# Reading a nanobody interface on an MmcQ/YjbR protein

A tryptophan in a β-strand, with a nanobody proline resting against it, marks this site on an MmcQ/YjbR family DNA-binding protein from Porphyromonadaceae.

Target sequence: MDLETLRSYSLSLPHATEEMPFGEDILVCKVAGKIFIVIWLGEGEPSISLKCDPDYAEELRDRYEGIQPGYHLNKRHWNSVYVDQLPDPLVTKLIRHSWNRVIAGLSRRRRMELQLEPLPE

Starting nanobody: QVQLQESGGGLVQAGGSLRLSCAASGRTDELGAMGWFRQAPGKEREFVAAIRLSDGSTKYVDSVKGRFTISRDNSKNTVYLEMNSLKPEDTAVYYCGATPFYLGPSGSASFFEYWGQGTQVTVSS

Here is the predicted structure of the unmutated complex.
């Protein structure tokens, strides 16, 4: 899955916004001010950082070499995902999972104010 | 979810000192680092200092090195900013921030998820 597709898909999720703290090298996408994907560019192999349920994260890391403990991030809750090593449907599923994990961590009031509902994974 | 509460701001003469505190509550096990940003009127929010929660490693913007010290209290999920030799140009609203990153590639606000309401620091000449 290429960068434009990753960016476009991430921004299609409800209330998703993007920030580029270093021009084109890193893209940070947020919902309700919380990060749900970081897209790492300018390195050899493209990777993304995604939030994940801790038990599911361990299962994914065991199953796929392209899914590793989060680099530069809290490793219990974050994976590094090497998108060229994985099927595109799995990558988009994991992006939705990350978005869902982020909104699950918001207060009920905040979710209702923004009309945020979990996405099918 | 994480809540951050700053305290310790106020009015101080140039050359003086202040100590800011930021208490984190909620799901703090998700955090990799906490830090301080500041925003003067008409300016963008600027990185000041951060501390990695796992081992206490610190990062500072050059303009505060040698004057400001960030530290933490592991038992209370509280970080501190000790500000010495204060200058009028340090006048700003100081915001505590928290991030899942372990002092990531820079002190960019884009990597921070949680923010306090801010505390005013005013340094008079």
């Amino acid at each position: 899955m290429d960068l434009e597709t990753l960016r476009s898909y991430s921004l299609s999720l409800p209330h998703a916004t993007e920030e580029m703290p270093f021009g084109e090298d890193i893209l940070v996408c947020k919902v309700a001010g919380k990060i749900f994907i970081v897209i790492w560019l300018g390195e050899g192999e493209p990777s993304i950082s995604l939030k994940c349920d801790p038990d599911y994260a361990e299962e994914l890391r065991d199953r796929y070499e392209g899914i590793q403990p989060g680099y530069h991030l809290n490793k219990r809750h974050w994976n590094s995902v090497y998108v060229d090593q994985l099927p595109d449907p799995l990558v988009t599923k994991l992006i939705r999972h990350s978005w869902n994990r982020v909104i699950a961590g918001l207060s009920r009031r905040r979710r209702m104010e923004l009309q945020l509902e979990p996405l099918p994974e | 979810q994480v809540q951050l509460q700053e305290s310790g701001g106020g009015l101080v003469q140039a050359g003086g000192s202040l100590r800011l505190s930021c208490a984190a509550s909620g799901r703090t096990d998700e955090l990799g680092a906490m830090g301080w940003f500041r925003q003067a009127p008409g300016k963008e929010r600027e990185f000041v200092a951060a501390i990695r929660l796992s081992d206490g490693s610190t990062k500072y913007v050059d303009s505060v090195k040698g004057r400001f010290t960030i530290s933490r209290d592991n038992s209370k999920n509280t970080v501190y900013l000790e500000m010495n030799s204060l200058k009028p140009e340090d006048t700003a609203v100081y915001y505590c921030g928290a991030t899942p990153f372990y002092l990531g590639p820079s002190g960019s606000a884009s990597f921070f998820e949680y923010w306090g309401q801010g505390t005013q620091v005013t340094v008079s000449s």

No experiment stands behind the structures or affinities described here; all are computed predictions. Numbering is sequential along each chain, and residues belong to the nanobody unless assigned to the target. Each step alters the parent sequence, the best design so far, and its swaps are dropped unless stated otherwise.

## CDR1 and the middle of CDR3

What happens with E30→N and P105→I? Predicted affinity decreases sharply. In the parent, E30 forms a salt bridge with target K51 and P105 rests on target W40. The variant cannot be placed reliably, so the lost charge is only a plausible cause.

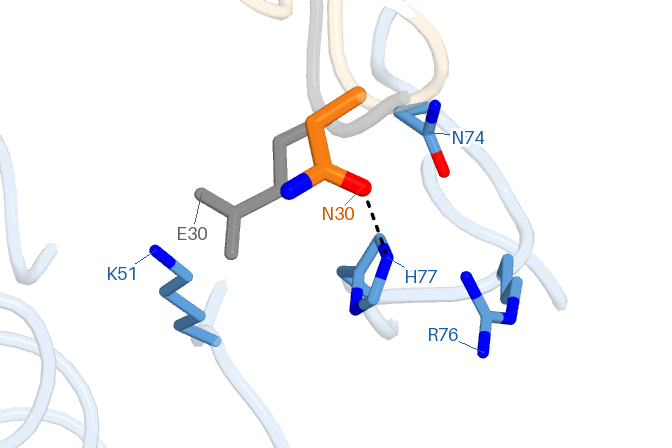
E30→N near target K51, N74, R76 and H77, with the old side chain gray, the new one orange and target residues blue. Each close-up shows one of several predicted models, with close polar atoms joined by dashes; the text counts only contacts that most of the models share.

How does CDR1 respond to R27→Y and D29→E? Predicted affinity is essentially unchanged. R27 only grazes target G105, and tyrosine finds no lasting partner. E29 loses the hydrogen bonds to target N74 and H77, and P105 leaves target W40, suggesting these contacts are dispensable here.

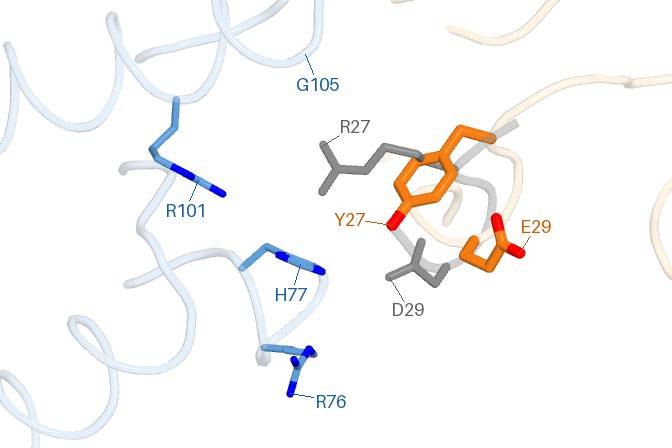
D29→E and R27→Y with target R76, H77, R101 and G105.

What about P105→E with E113→L, both in CDR3? A large decrease in predicted affinity follows. E113 lies against target K34 and I35 and hydrogen-bonds to the latter's backbone. Leucine removes an acid beside a lysine, but without a dependable model either swap could be responsible.

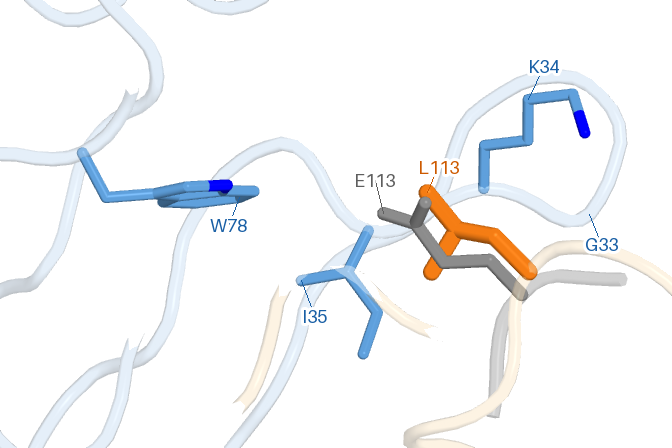
E113→L beside target G33, K34, I35 and W78.

How does E30→N fare alongside F101→Y? Predicted affinity again decreases steeply, and no trustworthy complex emerges. F101 nestles among target V38, W40, H72 and L73, a largely nonpolar patch where a hydroxyl could be costly to bury. Losing the E30 salt bridge is another candidate.

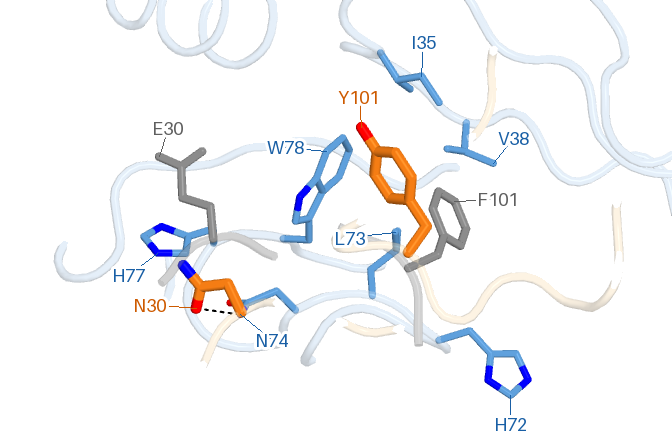
F101→Y and E30→N among target V38, H72, L73 and H77.

## CDR3 along the target's strands

What do S110→D and Y114→Q do? They decrease predicted affinity. S110 hydrogen-bonds to target E19, whereas aspartate puts a negative charge beside that acid, probably repelling it. Q114 also gives up most of the tyrosine's contact with target K34.

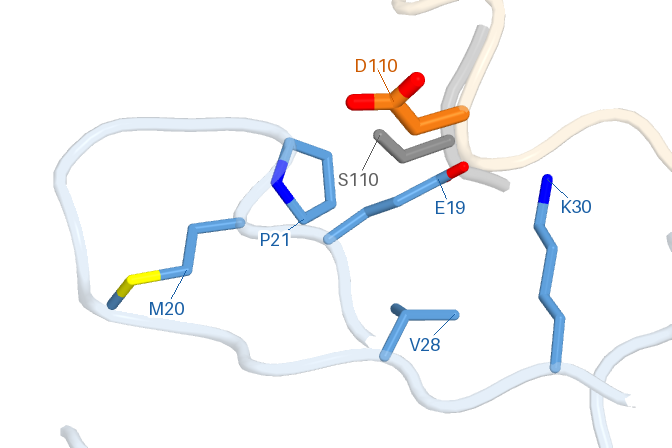
S110→D near target E19, P21, V28 and K30.

What follows from P100→I and E113→R? Predicted affinity decreases greatly, leaving the binding geometry uncertain. P100 sits against target L73 and W78 while its backbone bonds to target N74. Isoleucine may disturb that fit, and arginine brings positive charge toward target K34.

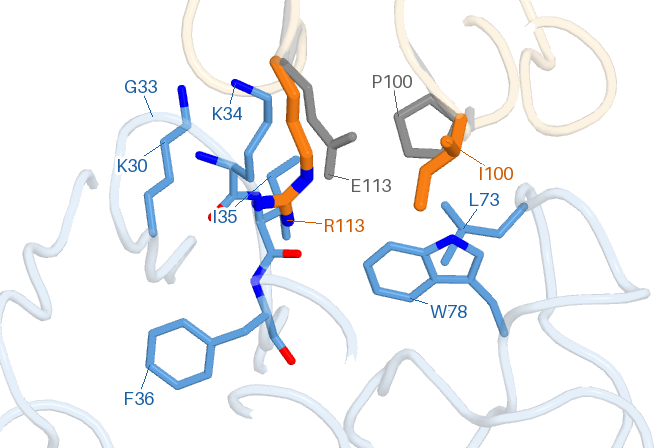
E113→R and P100→I overlaid on the parent's pose, with target K34, I35, L73 and W78.

What if two serines turn aromatic, through S106→F and S110→Y? The pair decreases predicted affinity. Y110 keeps the bond to target E19 and reaches target V28, but F106 loses target F22. F101 also trades target W40 and H72 for I35, suggesting that the added bulk shifts the loop.

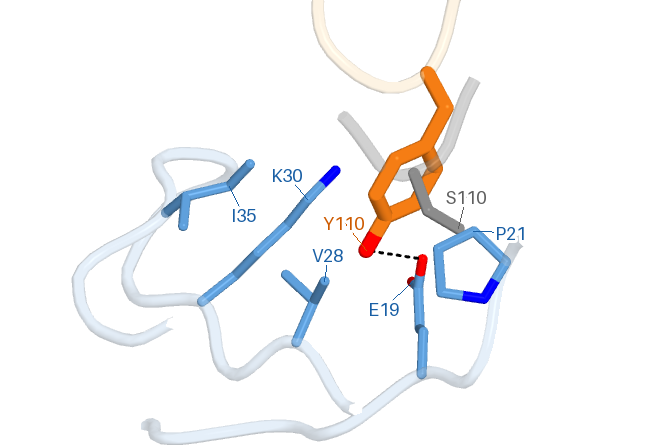
S110→Y with target E19, P21, V28 and K30.

How do L31→F in CDR1 and E113→D in CDR3 play out? Predicted affinity increases greatly, and both swaps enter the parent sequence. Where L31 only brushes target N74, F31 bonds to it through the backbone. D113 retains the glutamate's contacts and adds a backbone hydrogen bond to target K34. Both loops may be better seated, though neither swap can claim the gain alone.

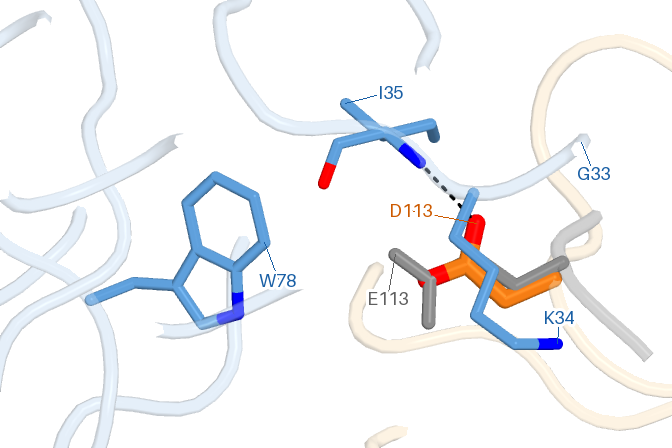
E113→D beside target G33, K34, I35 and W78.

What comes of S110→Y together with the reversal D113→E? There is a steep decrease in predicted affinity. Y110 lacks serine's hydrogen bond to target E19. E113 keeps its hydrogen bonds but stops packing against target I35, and F111 leaves target V28. Shorter side chains seem to suit this stretch.

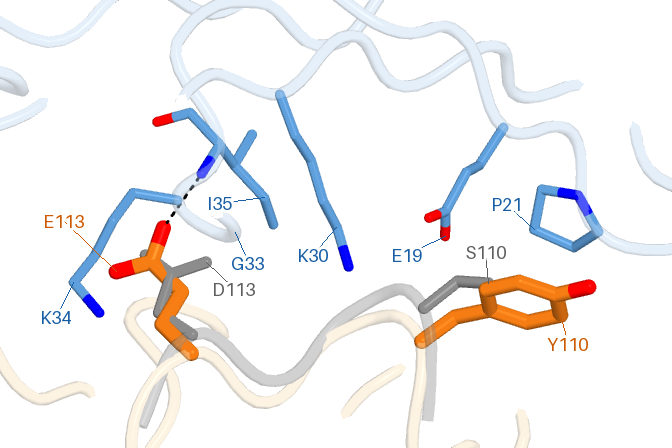
S110→Y and D113→E with target E19, P21, K34 and I35.

## Around the target's H72–H77 loop

What happens when D29→W and E30→M replace the CDR1 acids? Predicted affinity decreases sharply. In the current parent, D29 forms a salt bridge with target R76, as E30 does with target K51. Both bridges vanish, along with the bond from F31 to target N74. W29 still leans on target H77, but nonpolar contact appears a poor substitute on this basic patch.

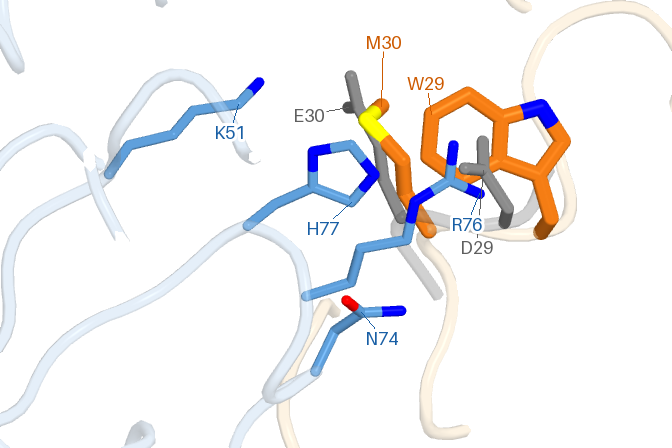
D29→W and E30→M near target K51, N74, R76 and H77.

And P100→M with P105→Y? The decrease in predicted affinity is large, with no reliable placement. P105 has no stable partner in this parent, so suspicion falls on losing P100 from target L73 and W78. Removing either proline could, however, loosen the loop.

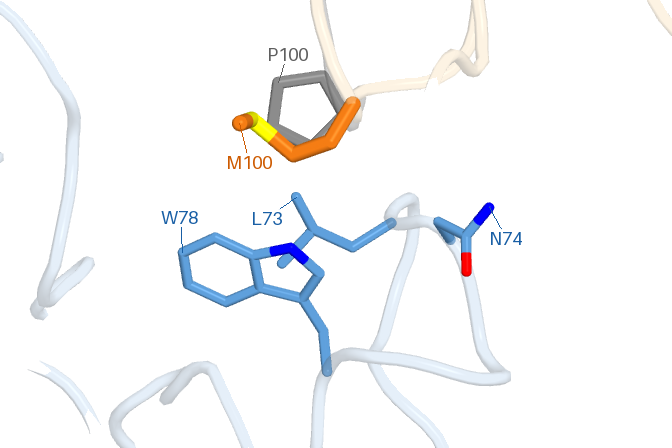
P100→M beside target L73, N74 and W78.

Where do Y102→H and F111→L lead? Predicted affinity increases, and the parent sequence takes both. H102 preserves the backbone pairing with target H72, releases target K75 and bonds to the backbone of target L73 instead. L111 keeps target P21 while exchanging target I26 and V28 for F22. The contacts do not clearly explain the gain.

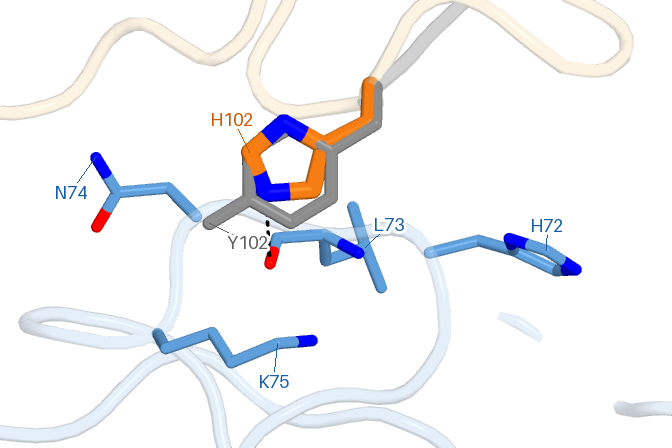
Y102→H with target H72, L73, N74 and K75.

## The flanks and tip of CDR3

What is the effect of R27→I and D113→Y? Predicted affinity decreases greatly, and the complex cannot be modelled with confidence. R27 merely skims the target, while D113 hydrogen-bonds to target K34 and I35. Replacing that small acid with a bulky ring is the likelier cause.

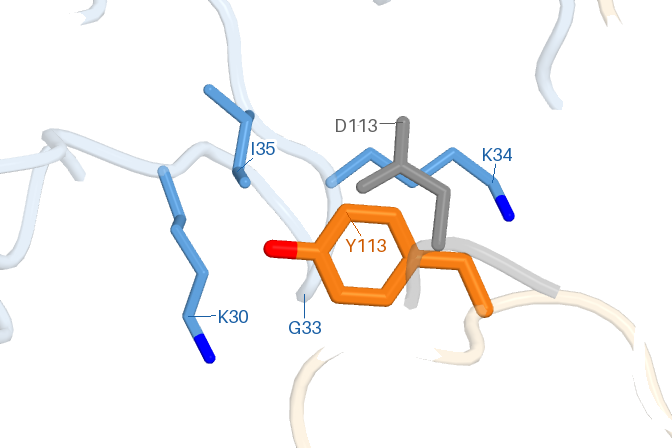
D113→Y near target K30, G33, K34 and I35.

How does the loop take S108→Y and S110→W? Predicted affinity shows a large decrease. W110 loses the bond to target E19, Y108 retains little of serine's contact with target F22, and L111 leaves that ring too. Larger side chains evidently need not bring more contact.

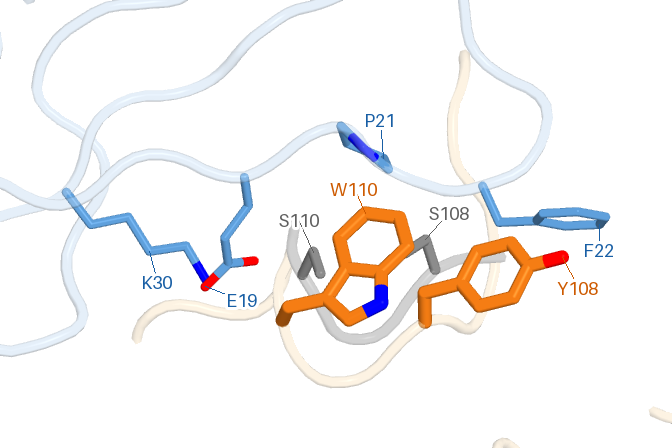
S110→W and S108→Y with target E19, P21, F22 and K30.

What about pairing P100→M with Y114→Q? Together they decrease predicted affinity steeply and yield no credible arrangement. They remove the rings that meet target W78 and K34, respectively. Each swap appears in an earlier losing pair, so their effects remain entangled.

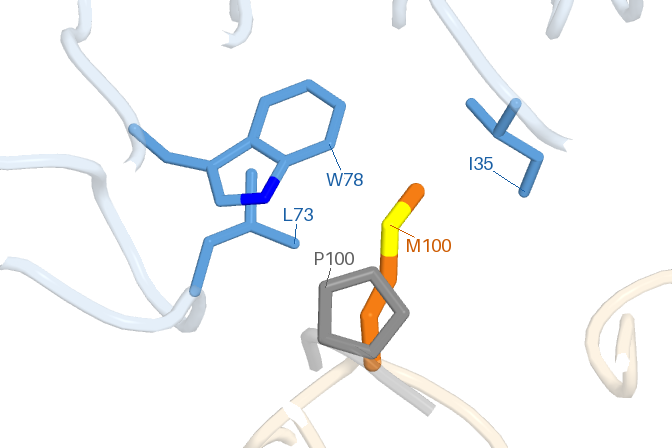
P100→M near target I35, L73 and W78.

What do H102→E and G104→L bring? Predicted affinity increases, and both join the parent sequence. E102 keeps the backbone bond to target H72, as tyrosine and histidine do. L104 only brushes target E24, but S106 gains contact with target G23 and a backbone bond to target E24. The benefit may come indirectly, from a reshaped loop.

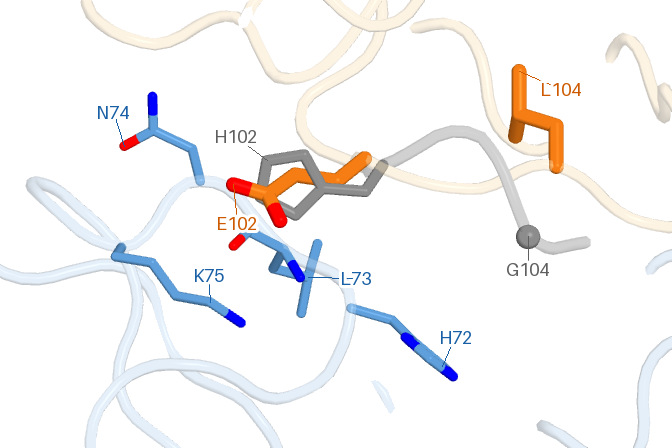
H102→E and G104→L with target H72, L73, N74 and K75.

How do P100→L and S106→K fare? Predicted affinity decreases sharply, with no dependable structure to inspect. Leucine replaces the proline against target W78, and lysine replaces a serine hydrogen-bonded to target F22 and E24. Either could upset a close fit.

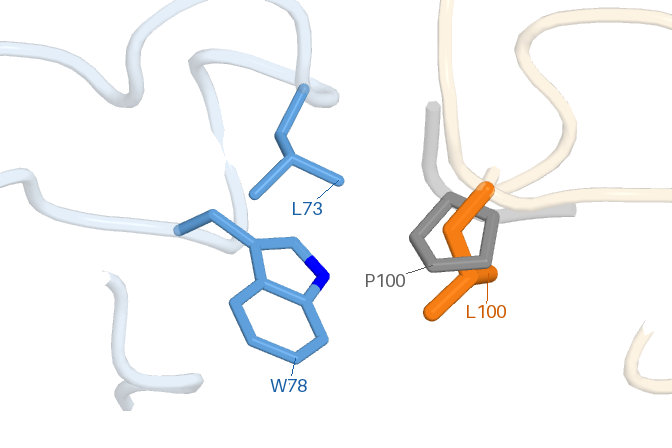
P100→L beside target L73 and W78.

## What the target wants

The best design carries L31→F, Y102→E, G104→L, F111→L and E113→D, and its predicted affinity is far above that of the start.

Final nanobody: QVQLQESGGGLVQAGGSLRLSCAASGRTDEFGAMGWFRQAPGKEREFVAAIRLSDGSTKYVDSVKGRFTISRDNSKNTVYLEMNSLKPEDTAVYYCGATPFELLPSGSASLFDYWGQGTQVTVSS

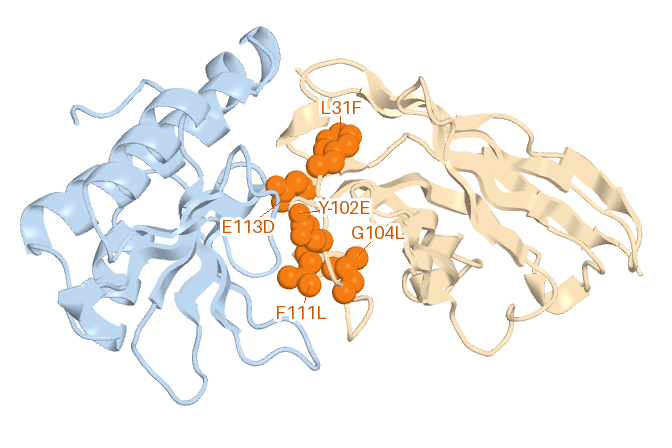
The final complex, with the target pale blue, the nanobody pale orange and side chains that differ from the start as orange spheres.

Because the swaps come in pairs, preferences at single positions are inferences. The predictions favor a nonpolar center, with P100 against target L73 and W78 and F101 among target I26, I35, V38 and W40. Around it they favor acids: E30 for target K51, the short D113 beside target K34 and, less strictly, D29 for target R76. Small polar serines suit positions 106 and 110, and Y114 supplies a ring against target K34.

Backbone hydrogen bonds from positions 31, 100 and 102 hold the target's H72–N74 stretch, and position 102 accepts quite different side chains. The predictions argue against replacing P100, removing the negative charge at 30 or 113, and putting an acid or a large aromatic at 110, next to target E19.